Shaping a minibinder against a DUF1801 protein from Polymorphobacter

A tryptophan on a loop was the most distinctive residue of this site, which also included tyrosines on strands and several positively charged side chains. The target was a DUF1801 domain-containing protein from Polymorphobacter, possibly a single domain of it.

Target sequence: MNPEVDAYIAALPPLRRERLEAARRTIHTAFDDIAESIEWKMPVFRRSGAYVGVASQKSYVSVYLGCSETARRLMSSDPRLKGGKACVNIPDSTPWPEAALQDAIAEALRGS

The starting binder, a helical protein of 79 residues: GESAKEQLERVEKELKKVKSREDLKAILDSLEKYRSAILEGADAFVELLTDRADSLGEEDLGYEIIARGMEAYEKFKNQ

Folding the sequences together gives this model.
């Protein structure tokens, strides 16, 4: 666990803190060799040359998955999820997509 | 070659010519030209682009700029 990531999450409002902690927990449940850092002004989780970024935004959490196909599959699980290339935005009003996000994170961090 | 500082100065100059979201996306399509700035000054690079997007009223581009910058960083780092 990285103290700078702890500080980032601790500074968030309750809903965001809950969501960032859920994402962090999901990442560490999937793999036991995750390196954490603050990069690009957000928590970044790295494994075997792969990465996932998780950012608190104005009204949503952005998840950067490094792969357009992975992002598209996550977005297909709920039409309320939005995004762009390789990034999925999860609005505060949308239920946290725990199962679909778990699959996306595992895929993104598997490496080659 | 051109240093990270020189590349940051060059993109700042190019951003002064940016008048639309399409102009900004053209820079995003040419990130190889800013390789050193991205590898060594990523926060400053992204801040310059996001500031310009905001000044154009295109705040929604922020997450795209970050996503494209992260993708480029990883590509360049692994070359």
């Amino acid at each position: 666990m990285n103290p700078e990531v702890d500080a980032y999450i601790a500074a968030l409002p309750p809903l965001r803190r809950e969501r960032l902690e859920a994402a962090r927990r999901t990442i560490h449940t999937a793999f036991d060799d995750i390196a954490e850092s603050i990069e690009w002004k957000m928590p970044v989780f790295r494994r075997s040359g792969a990465y996932v970024g998780v950012a608190s935004q104005k009204s949503y959490v952005s998840v950067y998955l490094g792969c357009s196909e992975t992002a598209r599959r996550l977005m297909s699980s709920d039409p309320r999820l939005k995004g762009g290339k390789a990034c999925v935005n999860i609005p505060d009003s949308t239920p946290w997509p725990e199962a679909a996000l778990q699959d996306a994170i595992a895929e993104a961090l598997r490496g080659s | 070659g051109e240093s990270a500082k020189e590349q940051l100065e060059r993109v700042e100059k190019e951003l002064k010519k940016v008048k639309s979201r399409e102009d900004l996306k053209a820079i995003l399509d040419s990130l190889e030209k800013y390789r050193s700035a991205i590898l060594e000054g990523a926060d400053a690079f992204v801040e310059l682009l996001t500031d310009r997007a905001d000044s154009l009223g295109e705040e929604d581009l922020g997450y795209e700029i970050i996503a494209r910058g992260m993708e480029a960083y990883e590509k360049f780092k692994n070359q």

Every structure and every statement about binding here came from computation, with no experiment behind it. Each round made one or more replacements in the incumbent, meaning the best design up to that point.

Round 1 changed the binder's methionine 70 to glutamine. From helix 4, the methionine had rested against the target's Trp40, Tyr51 and Tyr64. Predicted binding was far weaker, and the model could not place the binder reliably. Glutamine is similar in length, so its polar amide was probably a poor match for these aromatic rings.

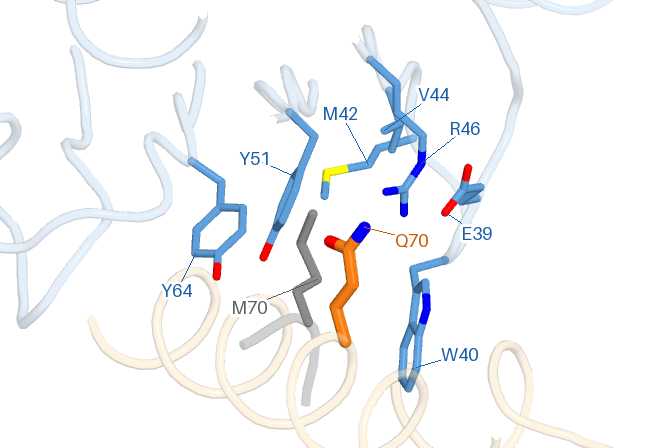
Methionine 70 to glutamine near the target's Trp40, Tyr51 and Tyr64, with the old side chain gray, the new one orange and target residues blue. Here and below, any dashes link polar atoms that lie close in one sampled model; the discussion ignores those that don't recur across predictions.

Round 2 changed tyrosine 63 to glutamate on helix 4, where the ring had touched the target's Gly83 and Cys87. The replacement was expected to help, and this design became the incumbent. Glu63 hydrogen-bonded to the target's Tyr60 and lay against Tyr64, Cys87 and Asn89. A flexible side chain that accepts hydrogen bonds seemed to suit this partly polar patch.

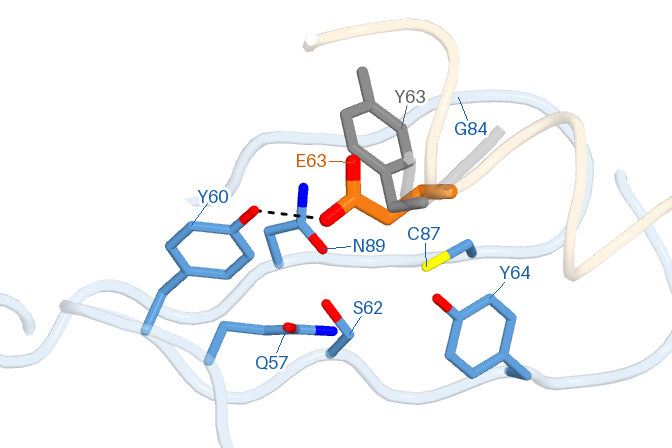
Tyrosine 63 to glutamate, with the target's Tyr60, Tyr64, Cys87 and Asn89.

Round 3 combined glutamate 63 to aspartate, alanine 67 to glutamate and glycine 69 to valine, all on helix 4. Glu63 had bonded to the target's Tyr60, Ala67 had met its Tyr64, and Gly69 had grazed its Trp40. By the model, the variant was much less likely to bind. No dependable complex emerged, and the loss could not be assigned to any one replacement.

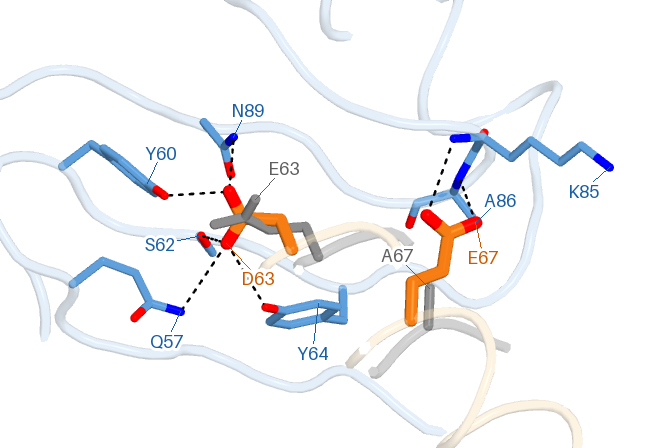
Glutamate 63 to aspartate and alanine 67 to glutamate, near the target's Tyr60, Tyr64 and Lys85.

Round 4 changed isoleucine 38 to tyrosine on helix 2, alanine 42 to serine on helix 3 and tyrosine 73 to glycine on helix 4. Each original residue had touched the target's Trp40, though Ile38 did so only faintly. Predicted binding became much weaker, leaving the binder's position uncertain. Lost nonpolar cover for the tryptophan was a plausible cause, as was glycine's tendency to loosen a helix.

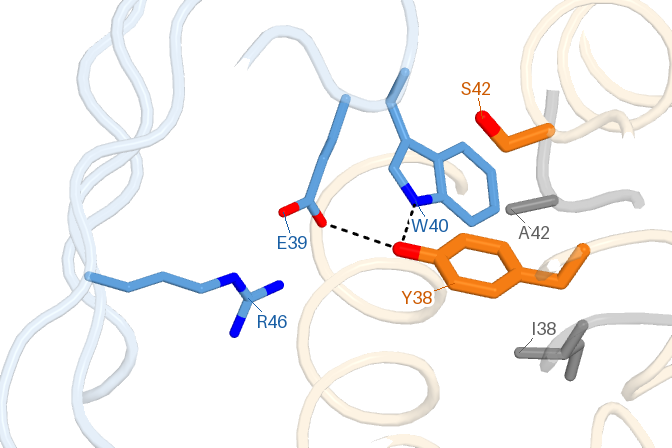
Isoleucine 38 to tyrosine and alanine 42 to serine, with the target's Glu39, Trp40 and Arg46.

Round 5 changed methionine 70 to isoleucine, amid the target's Trp40, Tyr51 and Tyr64. This was expected to hurt. Ile70 still reached Trp40 and Tyr51 but missed Tyr64, suggesting that the position needed methionine's length as well as its nonpolar character.

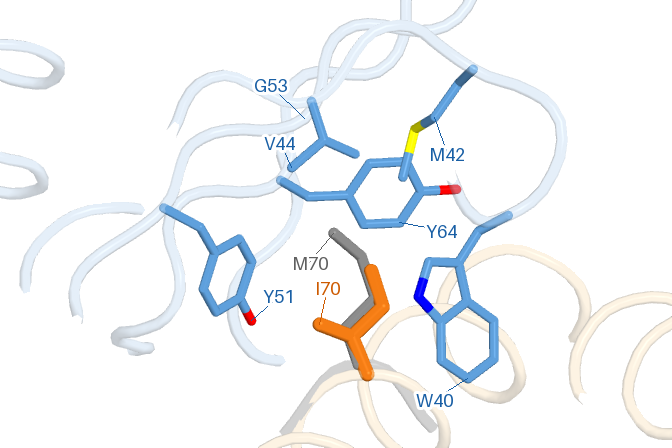
Methionine 70 to isoleucine among the target's Trp40, Tyr51 and Tyr64.

In round 6, the replacement was valine 46 to isoleucine, at a helix 3 position that leaned on the target's Trp40. The model made this design less likely to bind. Ile46 touched the same tryptophan, so the contacts did not explain the loss.

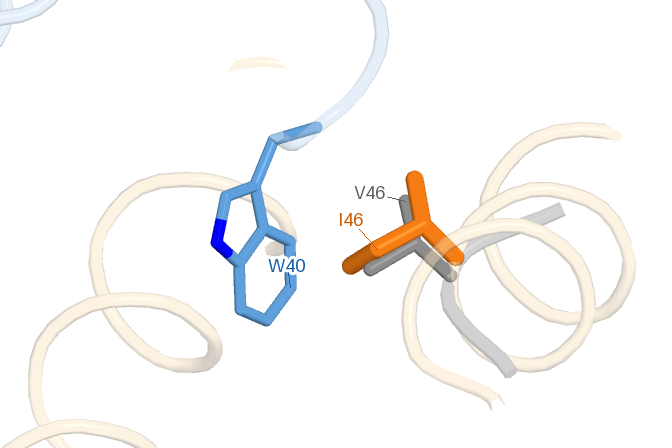
Valine 46 to isoleucine beside the target's Trp40.

Round 7 changed glutamate 74 to glutamine on helix 4. The glutamate had formed a salt bridge with the target's Arg46 and touched Tyr51, while lying near the like-charged Glu39. Predicted binding was far weaker, with no trustworthy arrangement of the chains. Because glutamine keeps roughly the shape and removes the charge, the attraction to Arg46 was probably important.

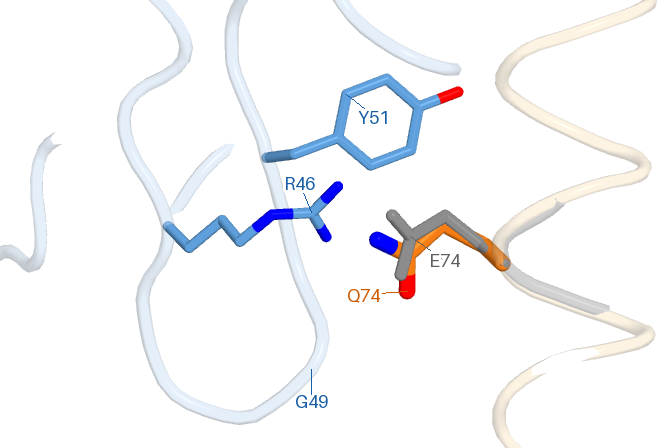
Glutamate 74 to glutamine, overlaid on the earlier design's pose, with the target's Arg46 and Tyr51.

Round 8 brought together alanine 42 to isoleucine and glutamate 47 to arginine on helix 3, and glutamate 71 to aspartate on helix 4. Ala42 had contacted the target's Trp40, Glu47 had formed a salt bridge with its Lys41, and Glu71 had brushed its Tyr51. The set was expected to hurt badly, and the model settled on no convincing complex. Repulsion between the new arginine and the target's Lys41 may have contributed, but it was never tested alone.

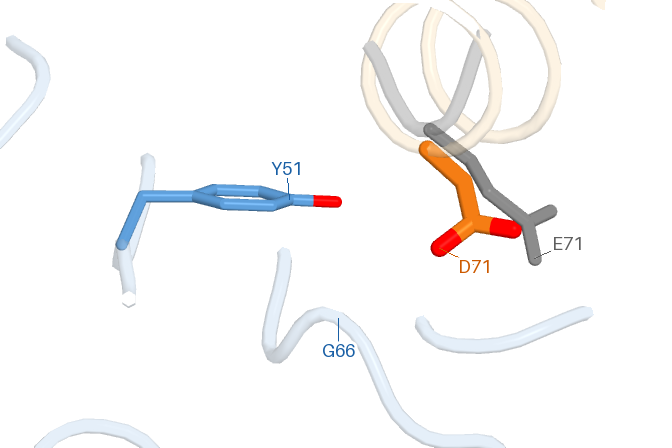
Glutamate 71 to aspartate near the target's Tyr51 and Gly66.

Round 9 tried glutamate 63 to aspartate by itself, shortening the side chain that met the target's Tyr60, Tyr64, Cys87 and Asn89. Predicted binding was weaker. Asp63 hydrogen-bonded to Tyr60, Tyr64 and Asn89 but gave up glutamate's close packing, which the added bonds apparently could not make up for.

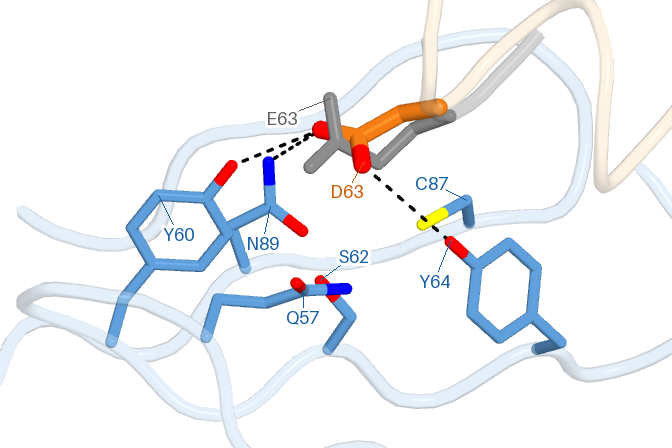
Glutamate 63 to aspartate, with the target's Tyr60, Tyr64 and Asn89.

Round 10 changed methionine 70 to alanine, again facing the target's Trp40, Tyr51 and Tyr64. Binding became far less likely by the model, which could not dock the variant with any certainty. A lone methyl group presumably left the space between the rings unfilled.

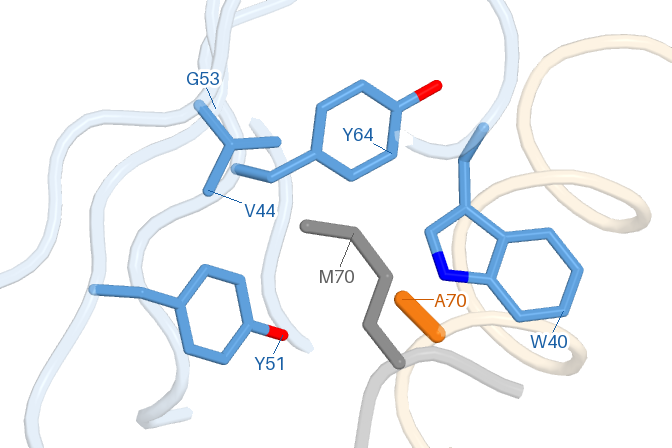
Methionine 70 to alanine, with the target's Trp40, Tyr51 and Tyr64.

Round 11 took alanine 67 to glutamate alone, where the alanine had sat against the target's Tyr64. The replacement was expected to hurt. Glu67 kept that contact and hydrogen-bonded to the target's backbone at Lys85, Ala86 and Cys87, but the binder's Glu63 lost its packing against Tyr64 and Asn89. The larger residue may have gained its bonds at the expense of a neighbour one helical turn away.

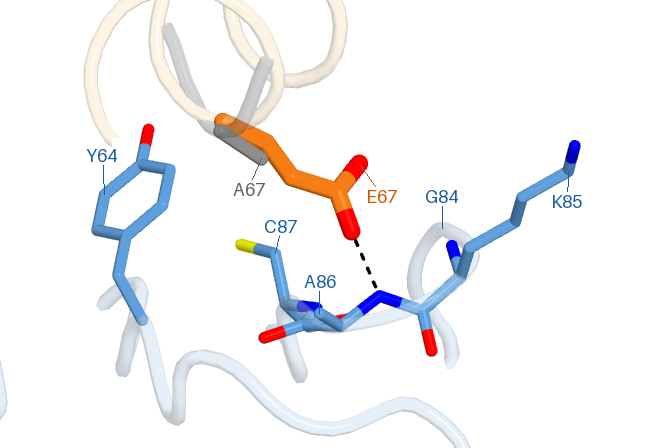
Alanine 67 to glutamate beside the target's Tyr64, Lys85, Ala86 and Cys87.

Round 12 changed alanine 42 to lysine, at a position touching the target's Trp40. Predicted binding was stronger, and Lys42 joined Glu63 in the incumbent. The lysine lay against Trp40 and formed a salt bridge with the target's Glu39, while the binder's Asp43 also settled against the tryptophan. Lysine's hydrocarbon stem and charged tip probably suited a ring with an acid next door.

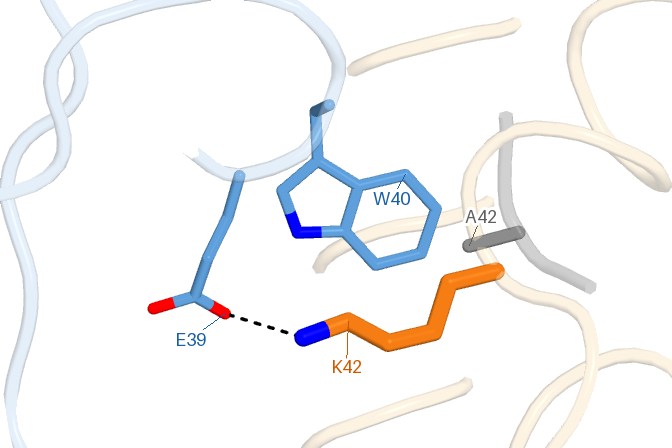
Alanine 42 to lysine, with the target's Glu39 and Trp40.

Round 13 changed aspartate 43 to glutamate on helix 3. The aspartate had touched the target's Trp40 and hydrogen-bonded to its backbone. Predicted binding was essentially unchanged, so the incumbent stayed. Glu43 kept those contacts and also bonded to the backbone of the target's Lys41, a gain perhaps offset by the cost of ordering a longer side chain.

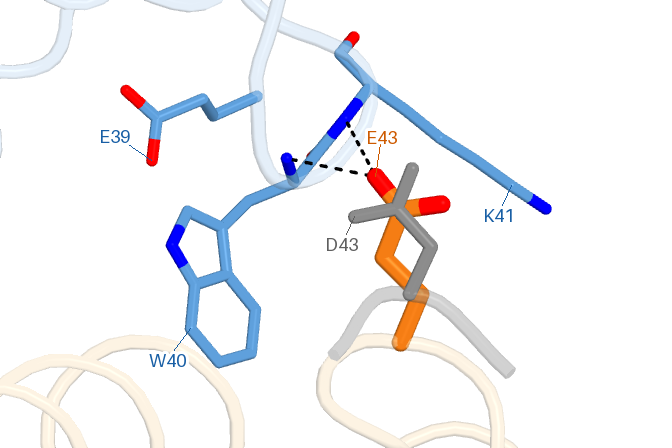
Aspartate 43 to glutamate near the target's Trp40 and Lys41.

In round 14, the replacement was alanine 67 to leucine, opposite the target's Tyr64. By the model, this design was much less likely to bind. Leu67 still met Tyr64, but on helix 3 the binder lost Asp43's packing against Trp40 and Glu47's salt bridge to Lys41. As with glutamate here, extra bulk seemed to disturb contacts elsewhere.

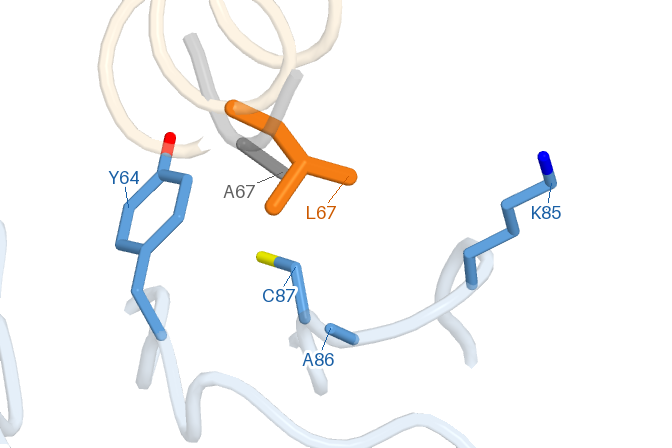
Alanine 67 to leucine, with the target's Tyr64, Lys85 and Cys87.

Round 15 changed glycine 69 to serine, where the binder had only skimmed the target's Trp40. This was expected to help, and Ser69 entered the incumbent. The serine pressed against Trp40, although the binder's Lys42 lost its bridge to Glu39 and its Asp43 lost both bond and packing with Trp40. Filling a small gap or steadying the helix may have outweighed those losses.

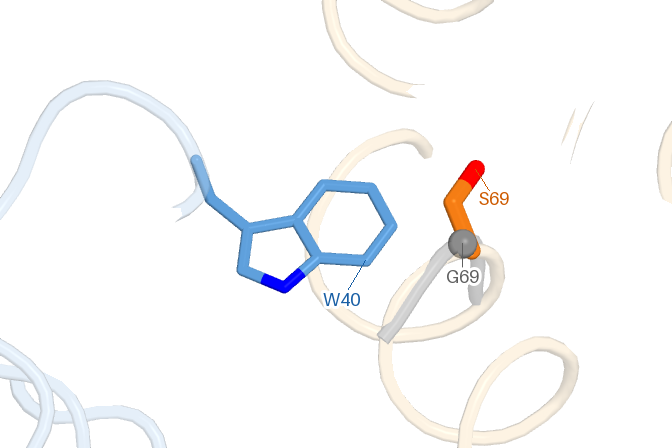
Glycine 69 to serine beside the target's Trp40.

Round 16 combined aspartate 43 to asparagine and glutamate 47 to aspartate on helix 3 with isoleucine 66 to methionine on helix 4. By then Asp43 only grazed the target's Trp40 and Lys41, Glu47 scarcely reached Lys41, and Ile66 rested on Tyr64. Predicted binding grew stronger, and all three were kept. Asn43 lay against the target's Lys41, Asp47 formed a salt bridge with it, and Met66 spanned the target's Trp40, Met42 and Tyr64. Both charge pairing and broader packing could have contributed, but their shares were not separated.

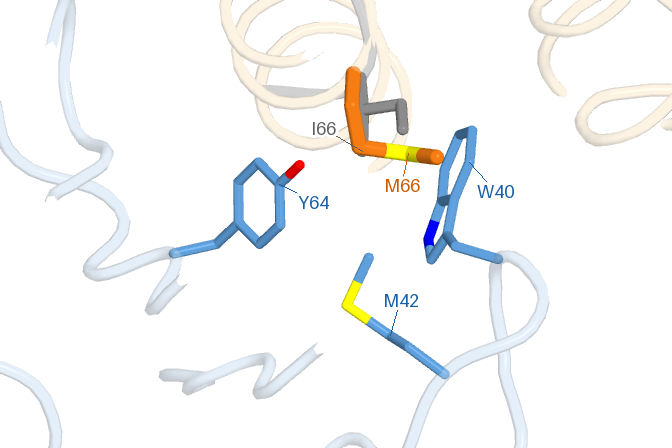
Isoleucine 66 to methionine among the target's Trp40, Met42 and Tyr64.

That design was the best overall, with far stronger predicted binding than the start. It carried Lys42, Asn43, Asp47, Glu63, Met66 and Ser69.

Final sequence: GESAKEQLERVEKELKKVKSREDLKAILDSLEKYRSAILEGKNAFVDLLTDRADSLGEEDLGEEIMARSMEAYEKFKNQ

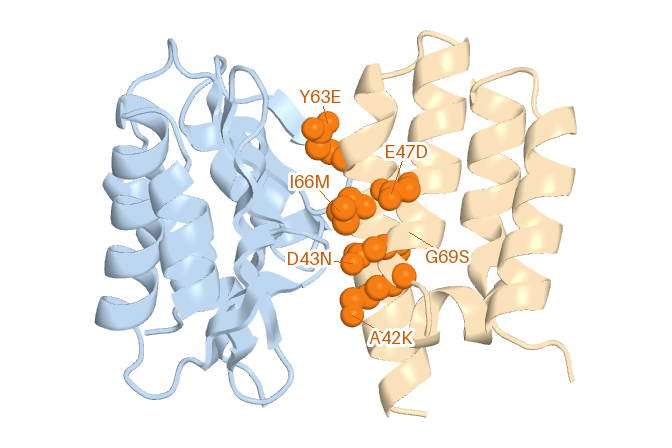
The final complex, with the target pale blue, the binder pale orange and side chains that differ from the start as orange spheres.

For this target, the predictions favored long, flexible, nonpolar side chains over its Trp40, Tyr51 and Tyr64. The binder's Met70 was the clearest case, while Met66 had support only as part of a group. Around the tryptophan, the preferred binder placed Lys42, Val46, Ser69 and Tyr73. It also offered Glu63 to the target's Tyr60, Glu74 to its Arg46 and, on less direct evidence, an acid at position 47 to its Lys41, while keeping a small alanine at 67. The predictions argued against a shorter or polar residue at binder position 70, extra bulk at 46 or 67, aspartate in place of Glu63, and loss of the charge at 74.